The target is a bacterial DUF4864 domain-containing protein.

Target sequence: MTTADEAAIADIIQQQLAAFQADDAELAFSFASPDIQAQFQTADQFMGMVQTMYEPVYRPQSVEFGAIQFIRGRPVQAVTVLGPTGTWVTAYYQMEKQPDDTWRIAGCVLAPVEGETI

Starting nanobody, numbered sequentially along the chain: QVQLVESGGGLVQAGGSLRLSCAASGFTSSLRQMAWFRRAPGKEREFVAAINLRRGSTFYTDSVKGRFTISRDHAKNTVSLQMNSLRPEDTAVYYCAAARYIVFPGLPELYDYWGQGTRVTVSA

Folding the sequences together gives this model.
């Protein structure tokens, strides 16, 4: 993984987070991998999923980029966010390189930050 | 260490209703999200509905919105799928799935645990 790849990955995630803030569903959806786009027939359905299931990345109070790790052959970018209710979570973004060498988001797993109780 | 068991499948006429249940056992306190998937004959698994076990928020594929309702039962370890206004295209084996984290609901590879499935047949 090159430094340019790491910067491109971070840039894609930052752009999607900004698109959520602007409520730009089409732009936010455009950063998703083809497989995710096929599952969500429309950008509005994708945004509805994010609003209901991914509130901490939809409206974070704070965003901190962590390390990239390779997990099962895929780069995973850790992003720790402070959710709108004041709880810290880590979003693990699974990244997928496209045939044109651009990056897309192929998944996002939300996990509690260690030591958080709910 | 978590086991999922689906029940409630059967044969029903179009326009009818069925209620599926998924009982979870084992280390269920680790679960954060449950979902229903279905597989029609000759097709790939497709997402139906998901529920956030802590917050109660739900998400549905468009073809079942307004007809299907996913819910948590009184026992925290049971999730149900109420299926109303059934159509022949709803015919499938229905699978319960569970994840230890919040995941993209439509990606089967992100779910940690799966049931064996319950068959639903909707006749014309």
């Amino acid at each position: 993984m090159t430094t340019a790849d790491e910067a491109a990955i971070a840039d894609i995630i930052q752009q999607q987070l900004a698109a959520f803030q602007a409520d730009d569903a089409e732009l936010a959806f455009s950063f998703a991998s083809p497989d995710i786009q096929a599952q969500f027939q429309t950008a509005d359905q994708f945004m509805g999923m994010v609003q209901t299931m991914y509130e901490p990345v939809y409206r974070p109070q704070s965003v901190e980029f962590g390390a990239i790790q390779f997990i099962r052959g895929r780069p995973v970018q850790a992003v720790t966010v402070l959710g709108p209710t004041g709880t810290w979570v880590t979003a693990y973004y699974q990244m997928e390189k496209q045939p044109d060498d651009t990056w897309r988001i192929a998944g996002c797993v939300l996990a509690p930050v260690e030591g958080e109780t709910i | 260490q978590v086991q999922l068991v689906e029940s409630g499948g059967g044969l029903v006429q179009a326009g009818g209703s069925l209620r599926l249940s998924c009982a979870a056992s084992g280390f269920t306190s680790s679960l954060r999200q449950m979902a229903w998937f279905r597989r029609a004959p000759g097709k790939e698994r497709e997402f139906v509905a998901a529920i956030n076990l802590r917050r109660g928020s739900t998400f549905y594929t468009d073809s079942v919105k307004g007809r299907f309702t996913i819910s948590r039962d009184h026992a925290k370890n049971t999730v149900s799928l109420q299926m109303n206004s059934l159509r022949p295209e709803d015919t499938a084996v229905y699978y319960c799935a569970a994840a230890r984290y919040i995941v993209f609901p439509g990606l089967p590879e992100l779910y940690d645990y799966w049931g064996q499935g319950t068959r639903v047949t909707v006749s014309a």

Every structure and every effect on binding here is a computer prediction, not a measurement.

Does mutating the binder's valine 103 to tryptophan improve binding, or is it a liability?

Result: It is predicted to be a serious liability. Val103, in the CDR3 loop, makes a backbone hydrogen bond to the target's Tyr54. With tryptophan there, the binder cannot be placed reliably on the target, perhaps because the large ring has no room. The starting design remains our baseline, the best version so far.

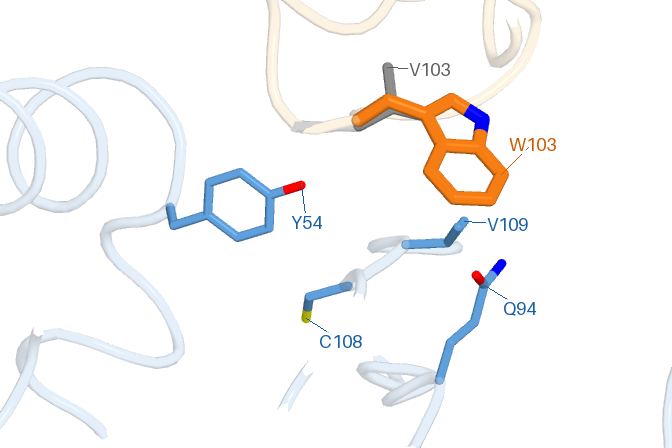
Valine 103 to tryptophan near the target's Tyr54 and Val109, with the old side chain gray, the new one orange and target residues blue. Only one of the repeated predictions is pictured each time, with dashes for its possible hydrogen bonds; the text follows the consensus of the predictions, so the two can differ.

Consider arginine 55 to asparagine in the binder's CDR2. Is it worth making?

Result: Not for binding, where no real change is expected. Arg55 only grazes the target's Glu55, and asparagine makes no consistent contact. Despite the opposite charges of arginine and glutamate, there seems to be little to lose. The baseline stays.

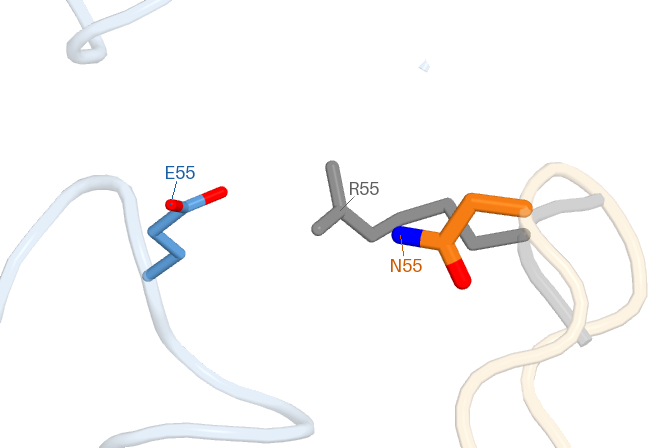
Arginine 55 to asparagine, beside the target's Glu55.

If we introduce serine 57 to aspartate together with phenylalanine 59 to leucine, should we expect the binder to improve?

Result: No, expect a steep decline. In CDR2, Ser57 hydrogen-bonds to the backbone of the target's Thr52, while Phe59 rests against the target's Phe40, Gly48, Met49 and Met53. The double mutant has no dependable bound position and is set aside. This step alone cannot divide the blame.

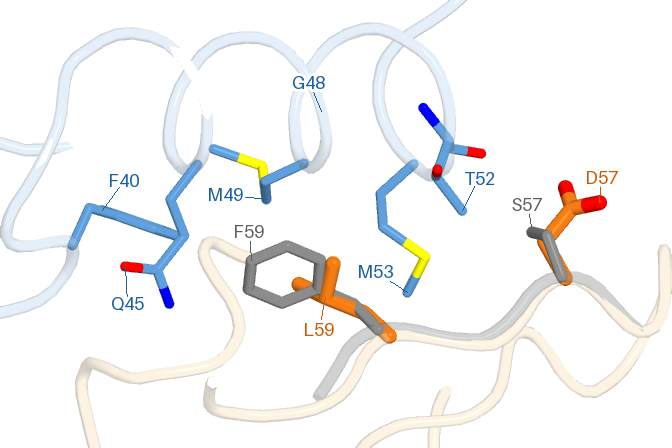
Serine 57 to aspartate and phenylalanine 59 to leucine, with the target's Phe40, Met49 and Thr52.

Is the variant with phenylalanine 104 to arginine a poorer binder than the baseline?

Result: Yes, it is predicted to be far poorer. Phe104, in CDR3, sits among the target's Ile36, Met49, Tyr54, Gly107 and Cys108, and its backbone hydrogen-bonds to that tyrosine. Arginine yields no convincing complex, plausibly because burying a charge in such nonpolar surroundings is costly. We leave it out.

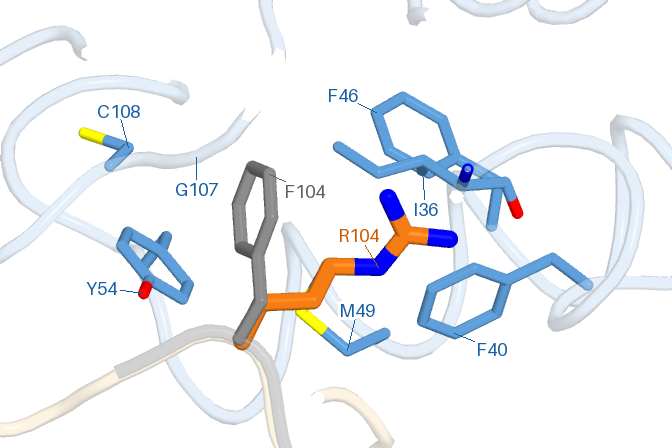
Phenylalanine 104 to arginine, laid onto the earlier design's pose, among the target's Ile36, Met49 and Tyr54.

Does phenylalanine 59 to leucine, on its own, help the binder or hurt it?

Result: It hurts predicted binding, so Phe59 stays. Leucine is hydrophobic but may not cover the target's Phe40, Met49 and Met53 as a flat ring does, and the binder's placement is again uncertain. The decline is milder than in the double mutant, which suggests that aspartate at binder position 57 adds harm of its own.

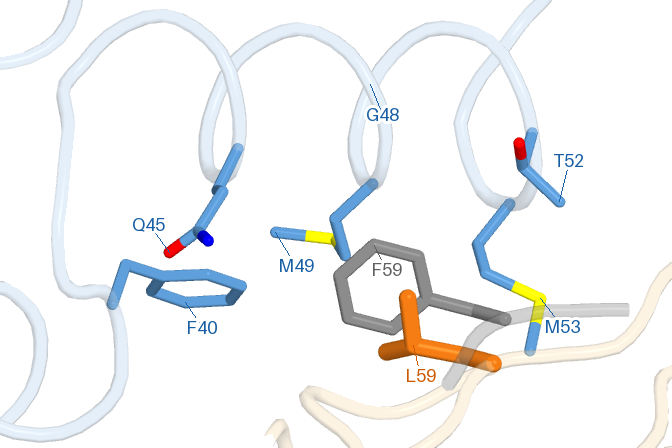
Phenylalanine 59 to leucine, facing the target's Phe40, Met49 and Met53.

What about phenylalanine 59 to alanine in the binder? Would that pay?

Result: Probably not; binding is predicted to fall sharply. Alanine leaves only a methyl group where the ring met the target, and no trustworthy arrangement emerges. It fares worse than leucine, as we might expect if this patch needs hydrophobic bulk. The baseline holds.

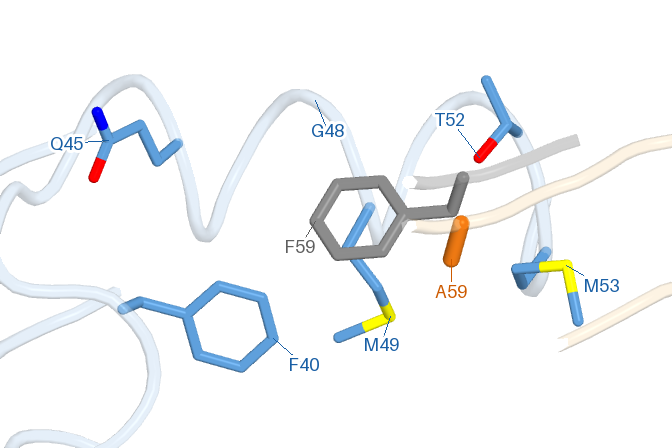
Phenylalanine 59 to alanine, with the target's Phe40, Gly48 and Met49.

If we mutate the binder's threonine 58 to leucine, should we look for an improvement?

Result: No, a decline is expected, and we pass on it. Thr58, in CDR2, lightly touches the target's Thr52. Leucine brushes both that residue and the target's Met53, and the binder's Asp62 gains contact with the target's Gln45. These contacts do not explain the loss.

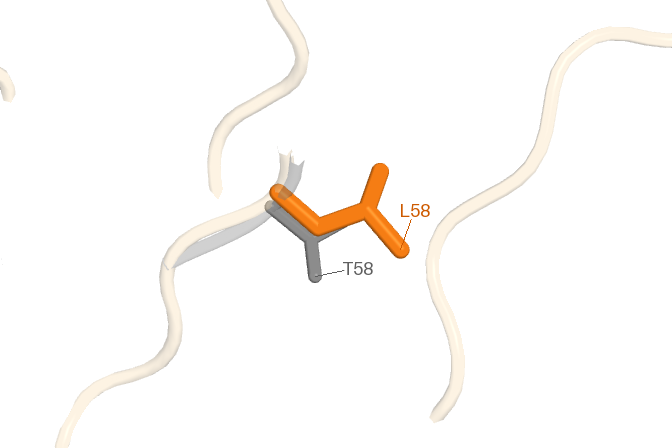
Threonine 58 to leucine, with no target residue close enough to be drawn.

Does combining threonine 58 to alanine with phenylalanine 104 to leucine make a poorer binder than the baseline?

Result: No, it is predicted to make a far better one. Ala58, like threonine, only skims the target's Thr52. Leu104 keeps the packing against the target's Ile36, Met49 and Tyr54 and the backbone hydrogen bond to Tyr54, while giving up Gly107 and Cys108. Elsewhere, the binder's Lys65 gains a hydrogen bond to the target's Gln45, and the binder's Leu107 loses touch with the target's Ile36.

Leucine may fit this nonpolar site more comfortably than a ring, but neither mutation is tested alone, so the credit belongs to the pair. Both enter the new baseline.

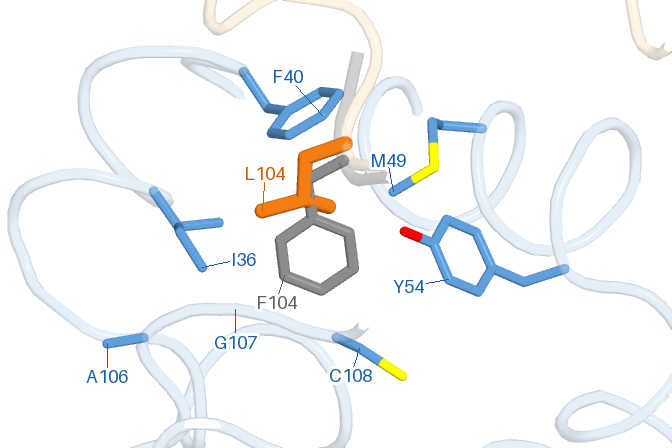
Phenylalanine 104 to leucine, surrounded by the target's Ile36, Met49 and Tyr54.

Is alanine 50 to phenylalanine an asset to the binder, or a liability?

Result: A major liability, by prediction. Ala50, in CDR2, just reaches the target's Met53, and with phenylalanine the binder finds no well-defined place on the target. A light contact need not mean spare room, and the ring may crowd its neighbors. We keep alanine.

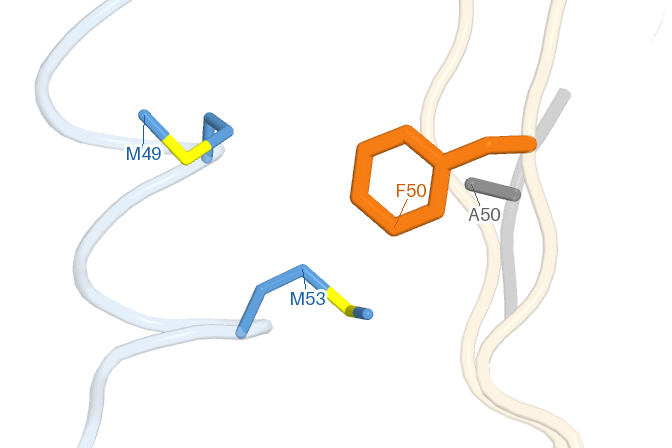
Alanine 50 to phenylalanine, near the target's Met49 and Met53.

Suppose we try phenylalanine 59 to valine in this binder. Is it worthwhile?

Result: Probably not; a large drop in binding is predicted. In this baseline, Phe59 spans the target's Phe40, Gln45, Gly48, Met49 and Met53, whereas valine reaches only Thr52 and Met53. The binder's Ser57 also stops packing against the target's Thr52, and the binder's Lys65 loses its hydrogen bond. Valine appears too short for this surface, so the ring stays.

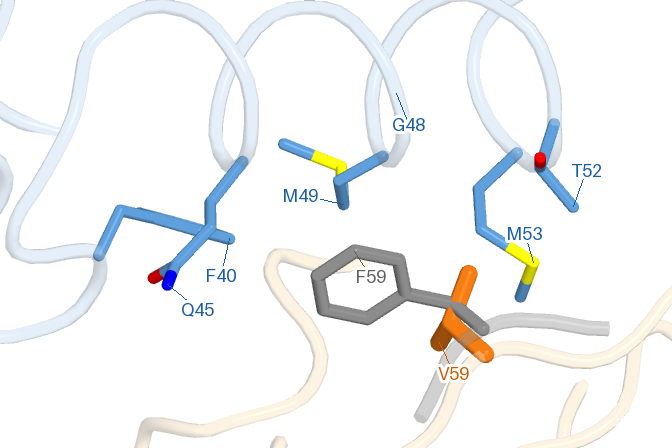
Phenylalanine 59 to valine, opposite the target's Phe40, Thr52 and Met53.

If we introduce asparagine 52 to serine, should the binder get better?

Result: No, expect no meaningful change. Asn52, in CDR2, lies against the target's Met53, which the shorter serine scarcely reaches. That packing seems to contribute little by itself, and the baseline is unchanged.

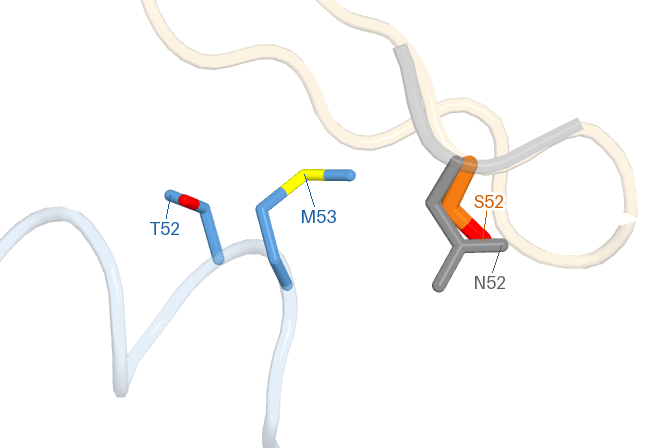
Asparagine 52 to serine, beside the target's Thr52 and Met53.

Is the isoleucine 102 to histidine variant a weaker binder than the baseline?

Result: Yes, much weaker in the prediction. Ile102, in CDR3, presses against the target's Met53, Tyr54 and Leu110 and forms a backbone-to-backbone hydrogen bond with Leu110. Histidine retains only the bond and packing with Leu110. The binder's Asn52, Ser57 and Asp62 also lose contacts, although its Leu104 picks up the target's Gly107. A flat, polar ring probably suits this hydrophobic site poorly, and we keep isoleucine.

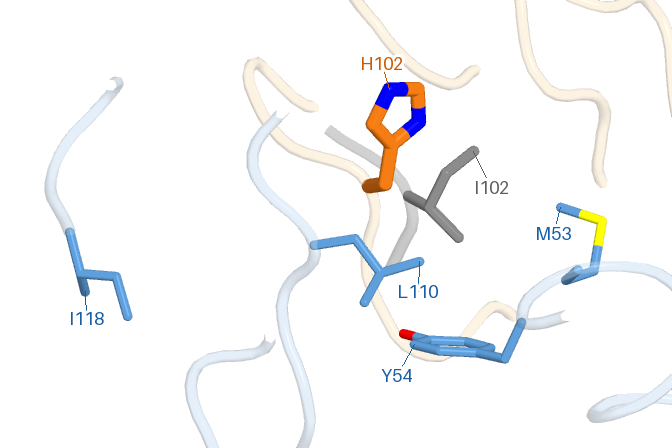
Isoleucine 102 to histidine, with the target's Met53, Tyr54 and Leu110.

Do serine 57 to threonine and glycine 106 to arginine together strengthen the binder, or weaken it?

Result: Neither; the pair is predicted to be neutral. Thr57 preserves serine's hydrogen bond and packing with the target's Thr52. In CDR3, Gly106 hardly meets the target's Gln39, whereas arginine hydrogen-bonds to that residue's backbone and to the target's Gln45, and leans on its Phe40.

The binder's Asn52 also gains a hydrogen bond to the backbone of the target's Met53. However, the binder's Lys65 and Leu104 lose the target's Gln45 and Met49, respectively. Gains and losses may cancel, and neither mutation is carried forward.

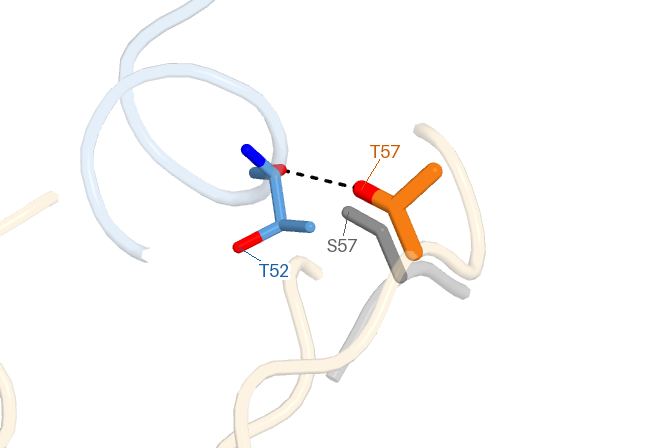
Serine 57 to threonine, next to the target's Thr52.

Now take isoleucine 102 to leucine in the binder. Is that worth doing?

Result: Probably not; predicted binding falls a long way. Like histidine, leucine holds on to the target's Leu110 but loses its Met53 and Tyr54, and the binder's Asn52 and Ser57 again lose their packing. Leucine and isoleucine are hydrophobic isomers, so shape seems to matter here, down to where the side chain branches. Ile102 stays.

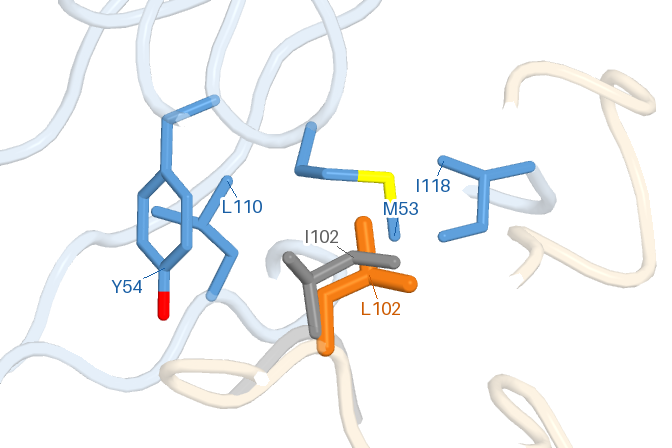
Isoleucine 102 to leucine, among the target's Met53, Tyr54 and Leu110.

If we mutate glutamine 33 to leucine, should we expect a better binder?

Result: Yes, an improvement is expected. Both side chains at this CDR1 position sit against the target's Met53, and nonpolar leucine is plausibly a better partner for methionine than a polar amide is. The gain comes even though the binder's Phe59 loses its own contact with that methionine. Leu33 joins the baseline.

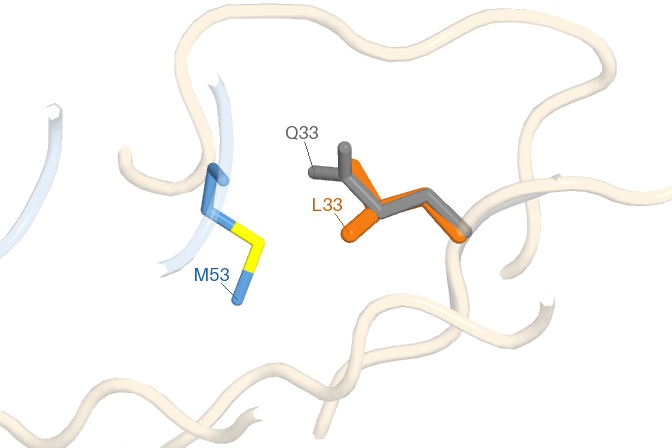
Glutamine 33 to leucine, against the target's Met53.

Is a variant carrying arginine 54 to tyrosine and proline 105 to serine a poorer binder than this baseline?

Result: Yes, it is computed to be far poorer. Arg54, in CDR2, has only a glancing contact with the target's Thr87, and tyrosine finds no lasting partner. Pro105, in CDR3, nestles against the target's Met49, whereas serine merely brushes Met49 and Met53. Losing proline's nonpolar, loop-stiffening ring may be the cause, but this step cannot separate the mutations. Both are dropped.

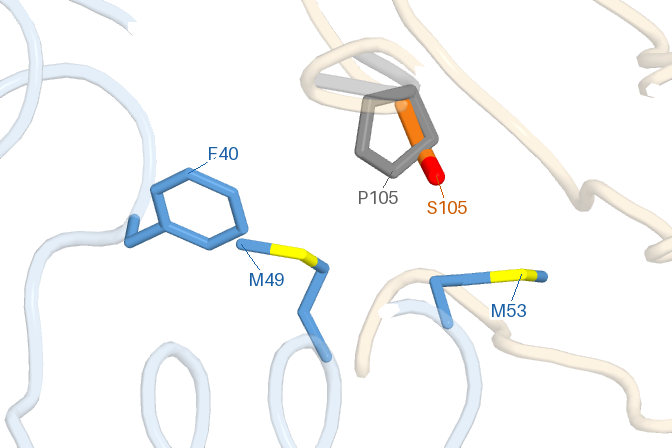
Proline 105 to serine, near the target's Phe40, Met49 and Met53.

Does leucine 107 to phenylalanine improve the binder, or set it back?

Result: It improves predicted binding. Leu107, in CDR3, contacts the target's Gln39, and phenylalanine keeps that contact while also reaching the target's Ile36. The larger ring likely covers more of this helical surface. The binder's Arg54 also comes to rest on the target's Ile118. Phe107 goes into the baseline.

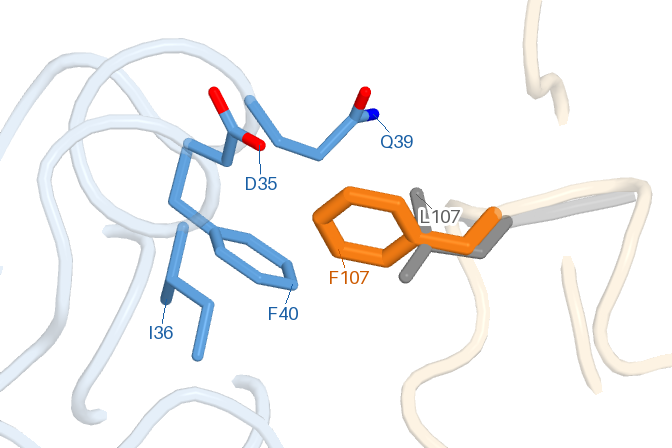
Leucine 107 to phenylalanine, alongside the target's Ile36 and Gln39.

With Leu33 and Phe107 now in the binder, is phenylalanine 59 to valine worth making?

Result: Probably not; binding is predicted to fall, though less steeply than before. Valine keeps the target's Met49 but trades its Phe40, Gln45 and Gly48 for Thr52 and Met53. The binder's Asn52, Arg55 and Ser57 lose their packing on the target's Met53, Glu55 and Thr52, respectively, which suggests that the ring helps seat CDR2. Phe59 is retained.

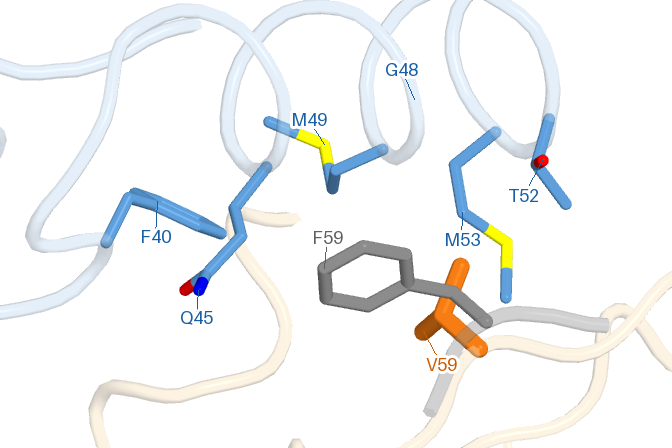
Phenylalanine 59 to valine, with the target's Phe40, Met49, Thr52 and Met53.

The best design overall carries glutamine 33 to leucine, threonine 58 to alanine, phenylalanine 104 to leucine and leucine 107 to phenylalanine. It is predicted to bind far better than the starting nanobody, and its interface is modelled with confidence.

Final sequence: QVQLVESGGGLVQAGGSLRLSCAASGFTSSLRLMAWFRRAPGKEREFVAAINLRRGSAFYTDSVKGRFTISRDHAKNTVSLQMNSLRPEDTAVYYCAAARYIVLPGFPELYDYWGQGTRVTVSA

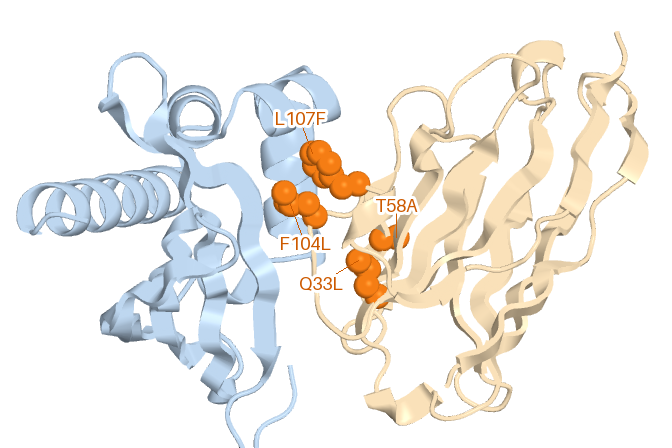
The whole final complex, with the target pale blue, the binder pale orange and the side chains that differ from the start as orange spheres.

So what does this target want from a binder? The predictions favor closely fitted hydrophobic side chains over its Ile36, Phe40, Met49, Met53 and Tyr54. In the binder's CDR3, that means isoleucine at 102, a compact valine at 103, leucine at 104 (tested only with alanine at 58) and phenylalanine at 107. The backbone of this loop hydrogen-bonds to the target's Leu110 and Tyr54. The binder's Tyr101 covers the target's Val109, Ala111 and Pro112, and the binder's Pro105, against the target's Met49, is safest left alone.

Outside CDR3, the predictions favor leucine at binder position 33, phenylalanine at 59, and a small hydroxyl-bearing residue at 57 to bond with the backbone of the target's Thr52. Binder positions 52 and 55 tolerate the polar replacements tried. The changes they argue against are large rings at 50 or 103, leucine at 58, smaller side chains at 59, histidine or even leucine at 102, arginine at 104 and probably aspartate at 57.